User: How can a nanobody grip a surface where charged side chains crowd around a few hydrophobic ones? The target is ferrous iron transport protein A from Actinomycetota.

Target sequence: MGPRHGQGKHSAGRRNSEVVRLGDLKPGTTGTIQRLSCNRRLRRRLMNMGVVAGTPFEIERVAPLGDPVELKLKDFHLTLRNEEAGDIWVEVDDE

Starting nanobody: QVKLEESGGGLVQAGGSLRLSCAASERLSDSSAVAWFRQAPGAEREFVAVIILFTGNTYYADSVKGRFTISRDNAKVTVYLQMNNLKREDTAVYFCAVQIRYARLRSEESYDYWGQGTQVTVSS

This is the structural model for those sequences.
Amino acid sequence: MGPRHGQGKHSAGRRNSEVVRLGDLKPGTTGTIQRLSCNRRLRRRLMNMGVVAGTPFEIERVAPLGDPVELKLKDFHLTLRNEEAGDIWVEVDDE
Amino acid sequence: QVKLEESGGGLVQAGGSLRLSCAASERLSDSSAVAWFRQAPGAEREFVAVIILFTGNTYYADSVKGRFTISRDNAKVTVYLQMNNLKREDTAVYFCAVQIRYARLRSEESYDYWGQGTQVTVSS
Repeated sequence: MGPRHGQGKHSAGRRNSEVVRLGDLKPGTTGTIQRLSCNRRLRRRLMNMGVVAGTPFEIERVAPLGDPVELKLKDFHLTLRNEEAGDIWVEVDDE
Repeated sequence: QVKLEESGGGLVQAGGSLRLSCAASERLSDSSAVAWFRQAPGAEREFVAVIILFTGNTYYADSVKGRFTISRDNAKVTVYLQMNNLKREDTAVYFCAVQIRYARLRSEESYDYWGQGTQVTVSS
């Protein structure tokens, strides 16, 4: 059960409409991991590396064909296949 | 490469409705976000609405929430802006824009391709 949170009125609970797929982002984009909807193997790998909801990231590089995607986390770099990155949902930093 | 053409602008009385269309020269990828921006005379261009093509999720500027609806066709070649209950302050040139891969959804500098604009004039 996740925390109920809202500035002012809390009308809709989760607002999934504001999250996007990691795999669709441009290089240089920064944000925060929101949800790991990937398969068990990838999820285990990410969790073992400390990648969970709330983890900040930056997209460093996207190969010309969109695969792979390279991202920077606090203390390390991670390379994901496009399919893997498409199953990770994030919130992009706003201005 | 991608060319965008807006249409559907015109003169409308306050309280009326208008539907804008943005036709892309080719099918847009699911990794794209398509937005409408507008620029009133003497003002800076401002964000109006955006749609994420993969999910269909939408965001709106506070000034248009509840009155405007952005949508797309199934072929992802045309994006629409349905504008209801129009007000004088909605008078502007409306621009369609797309970012092929996205970053900040509301920031005009994140958009790669722009249309030429279509005029919407709301009379009192």

Advisor: It has to cover the hydrophobic groups while finding partners for the polar ones it takes out of water. Here, the target's Val20 and Leu25 lie among Glu18, Arg21, Asp24 and Lys26. All structures and binding outcomes that follow are computed, not measured. Numbering is sequential along each chain, not an antibody scheme. Mutations are in the binder, and each candidate is built on and compared with the reference, the best design so far.

User: The binder's Tyr102, in CDR3, lies against the target's Val20, Asp24 and Leu25. It hydrogen-bonds to Asp24 and also pairs backbone to backbone with Asp24 and Lys26. What is the expected outcome of Y102I?

Advisor: Binding is likely impaired relative to the reference. No reliable pose emerges, so the new contacts are unknown. Isoleucine has no ring or hydroxyl, which this version of the binder may need.

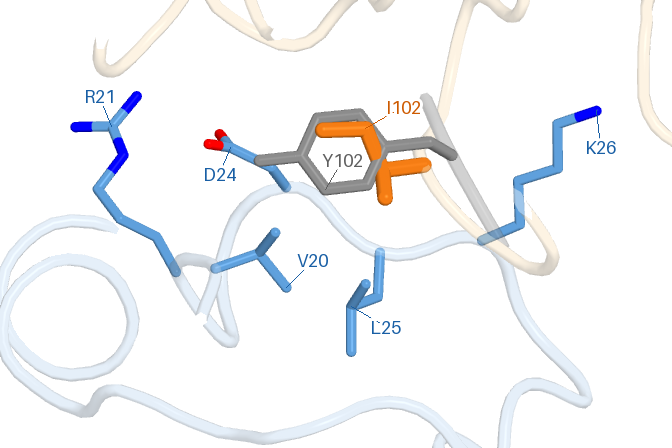
Y102I on the reference pose near Val20, Asp24, Leu25 and Lys26, with the old side chain gray, the new one orange and target residues blue. The close-ups each come from a single predicted structure, whose polar contacts are dashed; the text goes by what most predictions agree on, which may be fewer bonds.

User: Ile52, in CDR2, only grazes the target's Val20. Does I52L damage the interface?

Advisor: Yes, binding likely suffers, and the placement becomes uncertain. So faint a contact does not explain the loss.

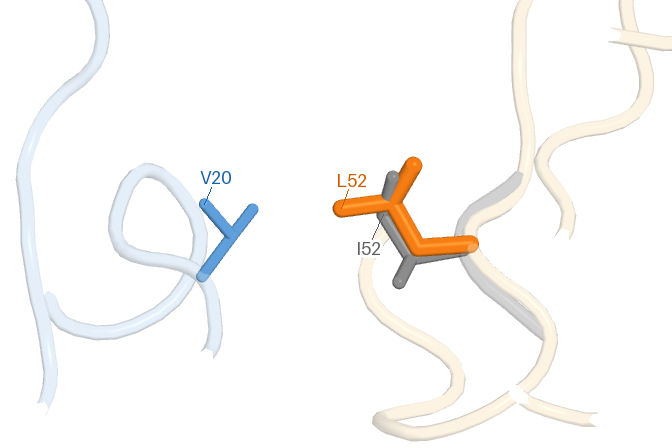
I52L on the reference pose, beside the target's Val20.

User: Ser107, in CDR3, just brushes the target's Glu95. Does S107R leave affinity intact?

Advisor: No, predicted affinity drops. Arginine looks well suited to an acidic neighbor, but there is no trustworthy pose to show a pairing or explain the drop.

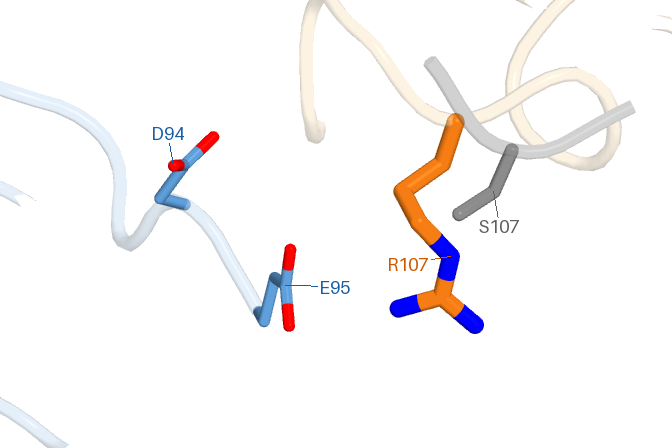
S107R with the target's Asp94 and Glu95.

User: Which direction does binding move with Y102V, replacing the tyrosine on the target's Val20, Asp24 and Leu25?

Advisor: Downward, in the prediction, with no dependable pose. As with isoleucine, losing the tyrosine's bulk and its bond to Asp24 may be costly in this background.

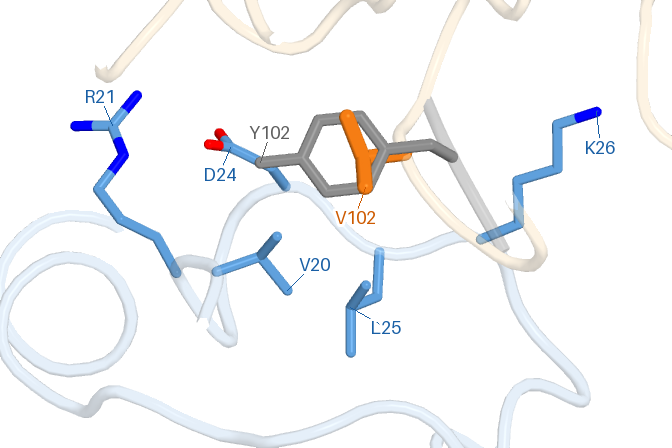
Y102V on the reference pose, near the target's Val20, Asp24 and Leu25.

User: Ala103, in CDR3, rests on the target's Thr29. Does A103S improve complementarity?

Advisor: Yes, predicted binding improves, and this candidate becomes the reference. Ser103 touches both Thr29 and Lys26 on the target, and the binder's Arg104 gains a hydrogen bond to the backbone of the target's Glu95. A small polar residue plausibly suits this polar edge and helps seat the loop.

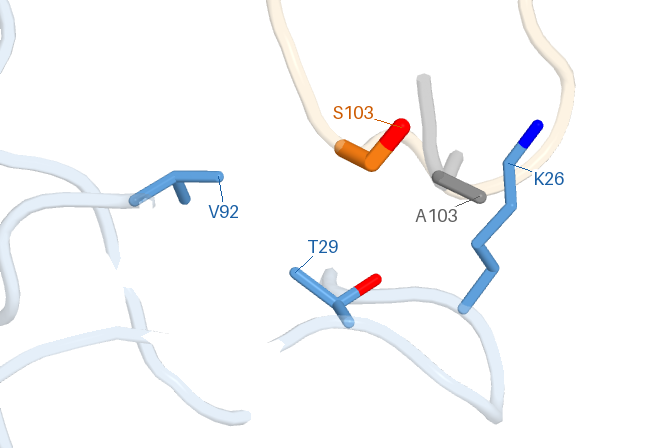
A103S with the target's Lys26, Thr29 and Val92.

User: With Ser103 in place, Tyr102 keeps its contacts with the target's Val20, Asp24, Leu25 and Lys26. What is expected of Y102I now?

Advisor: Binding is likely much impaired, with no credible pose. Ser103 apparently cannot make up for what the tyrosine supplies.

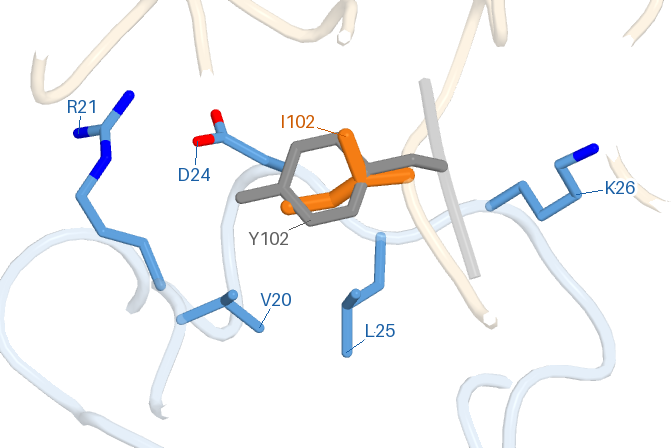
Y102I on the reference pose, near the target's Val20, Asp24, Leu25 and Lys26.

User: The binder's Phe54, in CDR2, leans on the target's Arg21, and Tyr102 covers Val20, Asp24 and Leu25. In CDR3, Ser110 makes a backbone hydrogen bond with the target's Lys26, and Asp112 a salt bridge. Do F54L, Y102L, S110T and D112S together damage the interface?

Advisor: Yes, binding likely suffers badly, and the pose is unresolved. Removing both the tyrosine and the charge facing Lys26 could be responsible, but no mutation can be singled out.

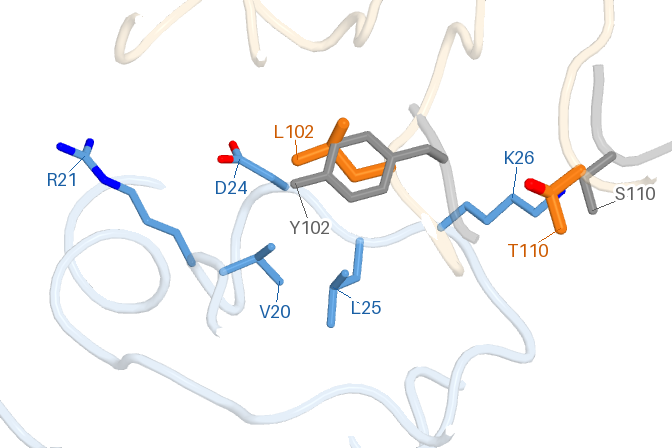
Y102L and S110T with the target's Val20, Asp24, Leu25 and Lys26.

User: Arg101, in CDR3, hydrogen-bonds to the backbone of the target's Gly23 and Leu25 and lies along Asp24, Leu25, Lys26 and Val62. Does R101P leave affinity intact?

Advisor: No, predicted affinity falls sharply, with no reliable pose. Proline has neither arginine's reach nor its hydrogen-bond donors, and it constrains the backbone, so it probably removes an anchor and may distort the loop.

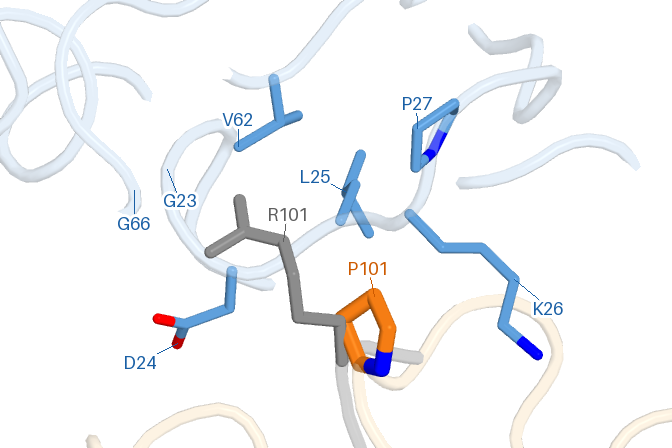
R101P on the reference pose, near the target's Gly23, Asp24, Leu25, Lys26 and Val62.

User: Tyr59, in CDR2, rests on the target's Glu18 and hydrogen-bonds to the Val19 backbone. Phe54 meets the target's Arg21, Tyr102 its Val20, Asp24 and Leu25, and Ser103 its Lys26 and Thr29. Which way does binding move with F54L, Y59F, Y102L and S103D?

Advisor: Steeply downward, by prediction, and the binder cannot be placed with confidence. Both tyrosine hydroxyls disappear and a charge arrives, which may disrupt the polar contacts, though the effects cannot be separated.

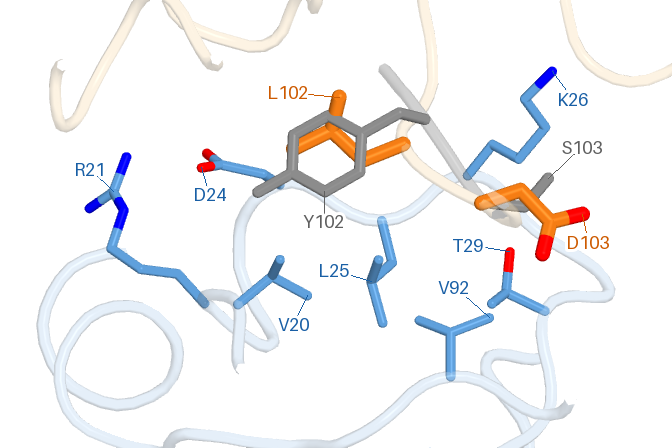
Y102L and S103D on the reference pose, near the target's Val20, Asp24, Lys26 and Thr29.

User: Does Y59D alone improve complementarity where the tyrosine meets the target's Glu18 and Val19?

Advisor: No, predicted binding worsens greatly, leaving no convincing pose. Aspartate is probably too short to reach the Val19 backbone, and it would bring a negative charge toward Glu18.

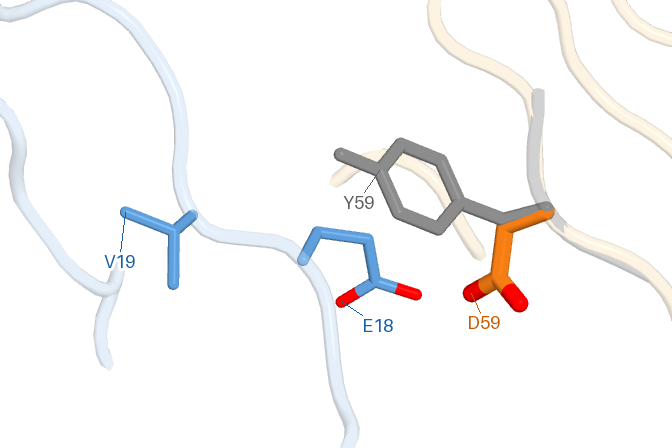
Y59D on the reference pose, with the target's Glu18 and Val19.

User: Phe54 sits against the target's Arg21. Report the expected outcome of F54S.

Advisor: Binding is likely improved, and the mutation joins Ser103 in the reference. Ser54 still touches Arg21 and adds a hydrogen bond to the target's Asp24. The binder's Thr55 now reaches Arg21 too, and its Gln99 hydrogen-bonds to the target's Lys26. A small hydroxyl group seems to suit this charged patch better than a phenyl ring, perhaps letting CDR2 settle closer.

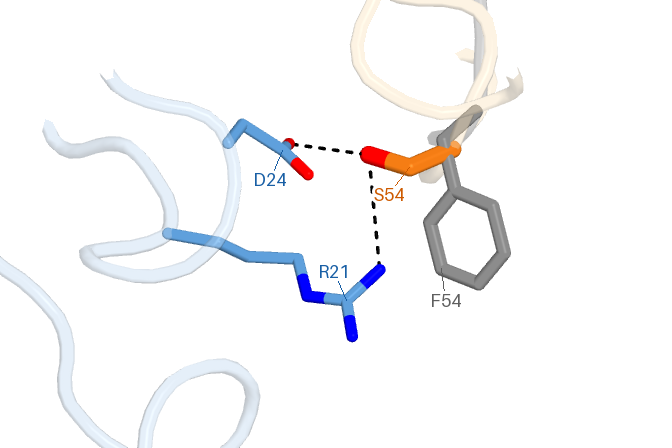
F54S with the target's Arg21 and Asp24.

User: Ser54 now engages the target's Arg21 and Asp24, Arg101 and Tyr102 hold its stretch from Gly23 to Lys26, and Ser103 touches its Lys26 and Thr29. Do S54I, R101Y, Y102D and S103H harm the interface?

Advisor: Yes, binding likely suffers severely, with no dependable pose. Several hydrogen-bonding side chains change at once, and Asp102 would face the like-charged Asp24. Any of these could contribute.

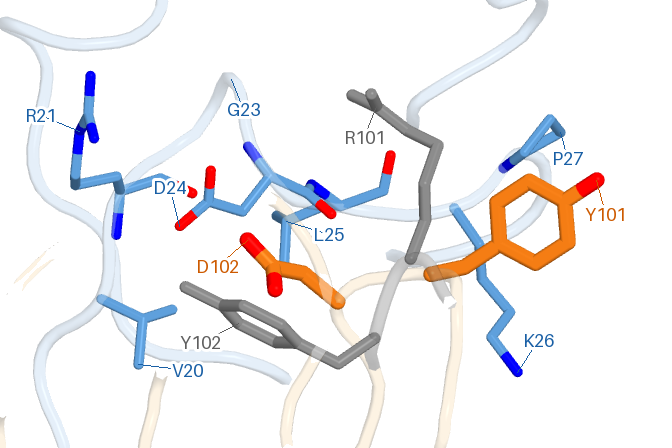
R101Y and Y102D on the reference pose, near the target's Val20, Gly23, Asp24, Leu25 and Lys26.

User: Thr55, in CDR2, contacts the target's Arg21 and Trp89. Is affinity intact after T55E?

Advisor: No, predicted affinity drops a long way, and the pose is uncertain. Although glutamate could pair with Arg21, a longer, charged side chain may fit poorly against Trp89, with the target's Asp24 also nearby.

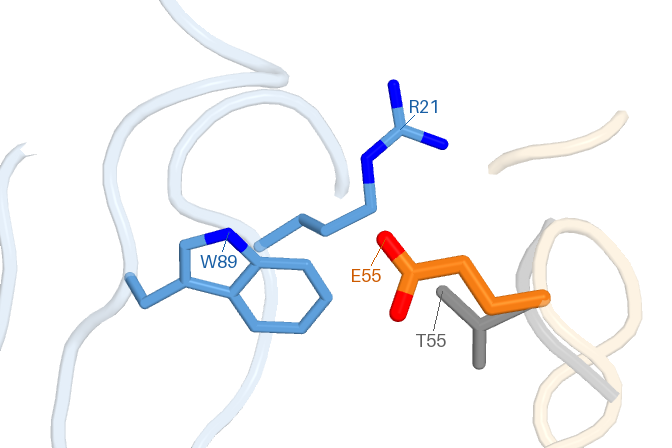
T55E on the reference pose, with the target's Arg21 and Trp89.

User: The binder's Ile52 now rests on the target's Val20, Thr55 on Arg21 and Trp89, and Tyr102 on Val20, Asp24 and Leu25, while Ser107 has no lasting contact. Which direction does binding move with I52L, T55S, Y102I and S107R?

Advisor: Upward, in the prediction, so all four enter the reference. Leu52 touches Val20, Ser55 keeps only Trp89, and Arg107 skims the target's Asp94 and Glu95. Ile102 covers Val20 and Leu25 and preserves the backbone pairing with Asp24 and Lys26, but loses tyrosine's additional bond to Asp24. The binder's Gln99 and Ser110 lose their bonds to Lys26.

Three of these mutations fare worse alone in earlier backgrounds, so context matters. Perhaps Ser54, by bonding to Asp24, frees position 102 to be purely hydrophobic. This candidate cannot show which mutation brings the gain.

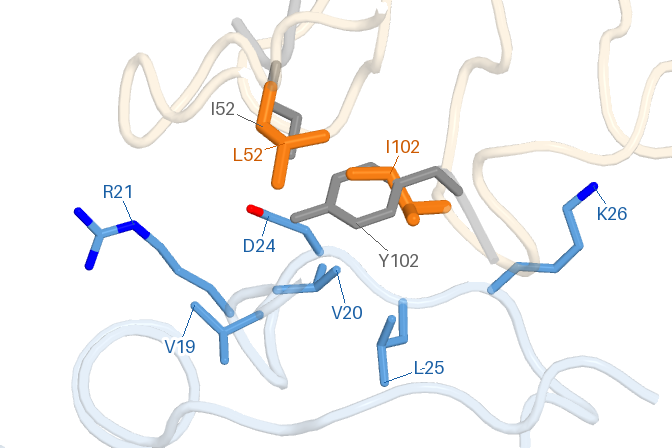
Y102I and I52L with the target's Val20, Asp24, Leu25 and Lys26.

User: Arg106, in CDR3, forms a salt bridge with the target's Glu18. Does R106N improve complementarity?

Advisor: No, predicted binding is far worse, with no reliable pose. Asparagine is shorter and neutral, so the lost salt bridge is the likely cause.

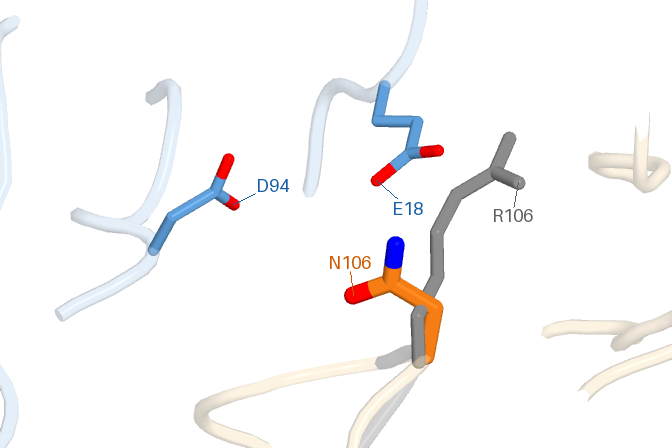
R106N on the reference pose, with the target's Glu18 and Asp94.

User: Ser31, in CDR1, touches the target's Asp24, Leu52 its Val20, and Ser55 its Trp89. Arg104 lies against the target's Asp94 and hydrogen-bonds to its backbone. What is expected of S31R, L52M, S55D and R104F?

Advisor: Binding is likely much impaired. Arg31 keeps Asp24, reaches the target's Gly66 and hydrogen-bonds to its Asn82. Phe104 spreads over the target's Val92 to Glu95 without the backbone bond. Asp55 touches Arg21 and Trp89 but sits close to the like-charged Asp24. Met52 and Ile102 both lose Val20, although the binder's Leu105 picks it up, and Arg101 loses Asp24. Repulsion and a loosened center may outweigh the new contacts, but no single mutation is isolated.

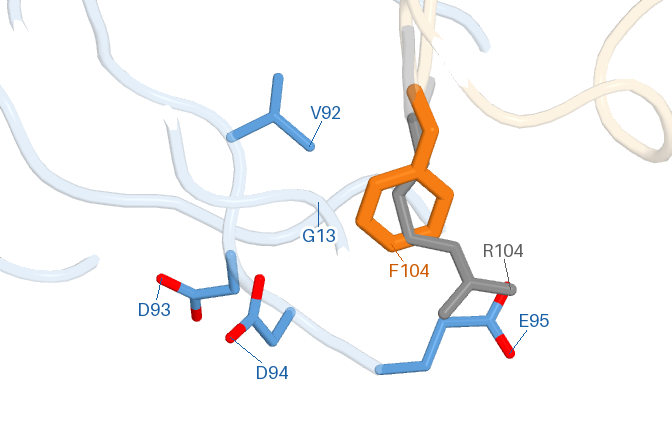
R104F with the target's Val92, Asp93, Asp94 and Glu95.

User: Ile102 covers the target's Val20 and Leu25 and pairs with the backbone of Asp24 and Lys26. Does I102Y damage the interface?

Advisor: Yes, binding likely suffers, so isoleucine stays. Tyr102 keeps those contacts and regains its packing and hydrogen bond with Asp24. The binder's Arg107 settles on the target's Glu95, but Ser55 loses Trp89. The larger ring may displace CDR2 in this background, where the predictions prefer isoleucine despite the forfeited bond.

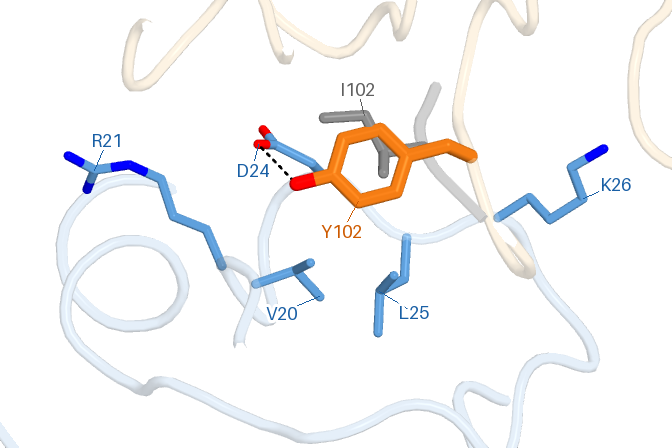
I102Y with the target's Val20, Asp24, Leu25 and Lys26.

User: Which design comes out best, and what does this target want from a binder?

Advisor: The best carries I52L, F54S, T55S, Y102I, A103S and S107R. It has a confident modelled interface and is predicted to bind far better than the start.

Final sequence: QVKLEESGGGLVQAGGSLRLSCAASERLSDSSAVAWFRQAPGAEREFVAVILLSSGNTYYADSVKGRFTISRDNAKVTVYLQMNNLKREDTAVYFCAVQIRISRLRREESYDYWGQGTQVTVSS

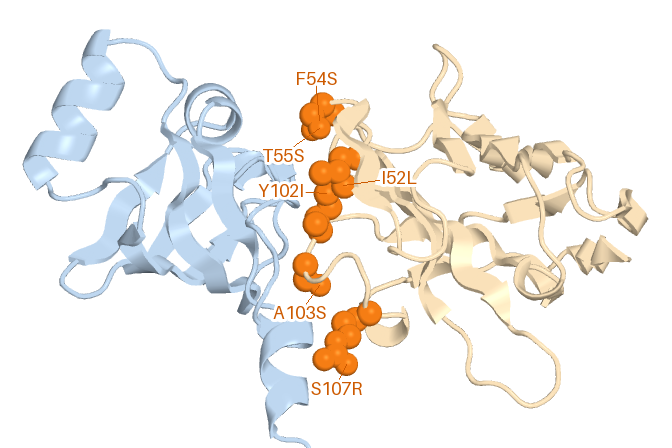
The final complex, with the target pale blue, the binder pale orange and side chains that differ from the start as orange spheres.

The predictions favor a CDR3 that grips the target's backbone, with Arg101 bonding to Gly23 and Leu25 and residue 102 pairing with Asp24 and Lys26. Position 102 also needs to cover the target's Val20 and Leu25. Tyrosine is preferred there in the early backgrounds, and isoleucine once Leu52, Ser54, Ser55 and Arg107 are present, with Leu52 sharing Val20.

Around this center, they favor small hydroxyl side chains on the binder: Ser54 bonding to the target's Arg21 and Asp24, serine or threonine at 55 against Trp89, and Ser103 on Thr29. The target's Glu18 is best met by the binder's Arg106 and Tyr59, which also bonds to the Val19 backbone.

They disfavor acidic residues at binder positions 55 and 59, proline at 101, and loss of the charge at 106. Extra contacts do not guarantee better predicted binding, and a mutation that fails alone may suit a different set of neighbors.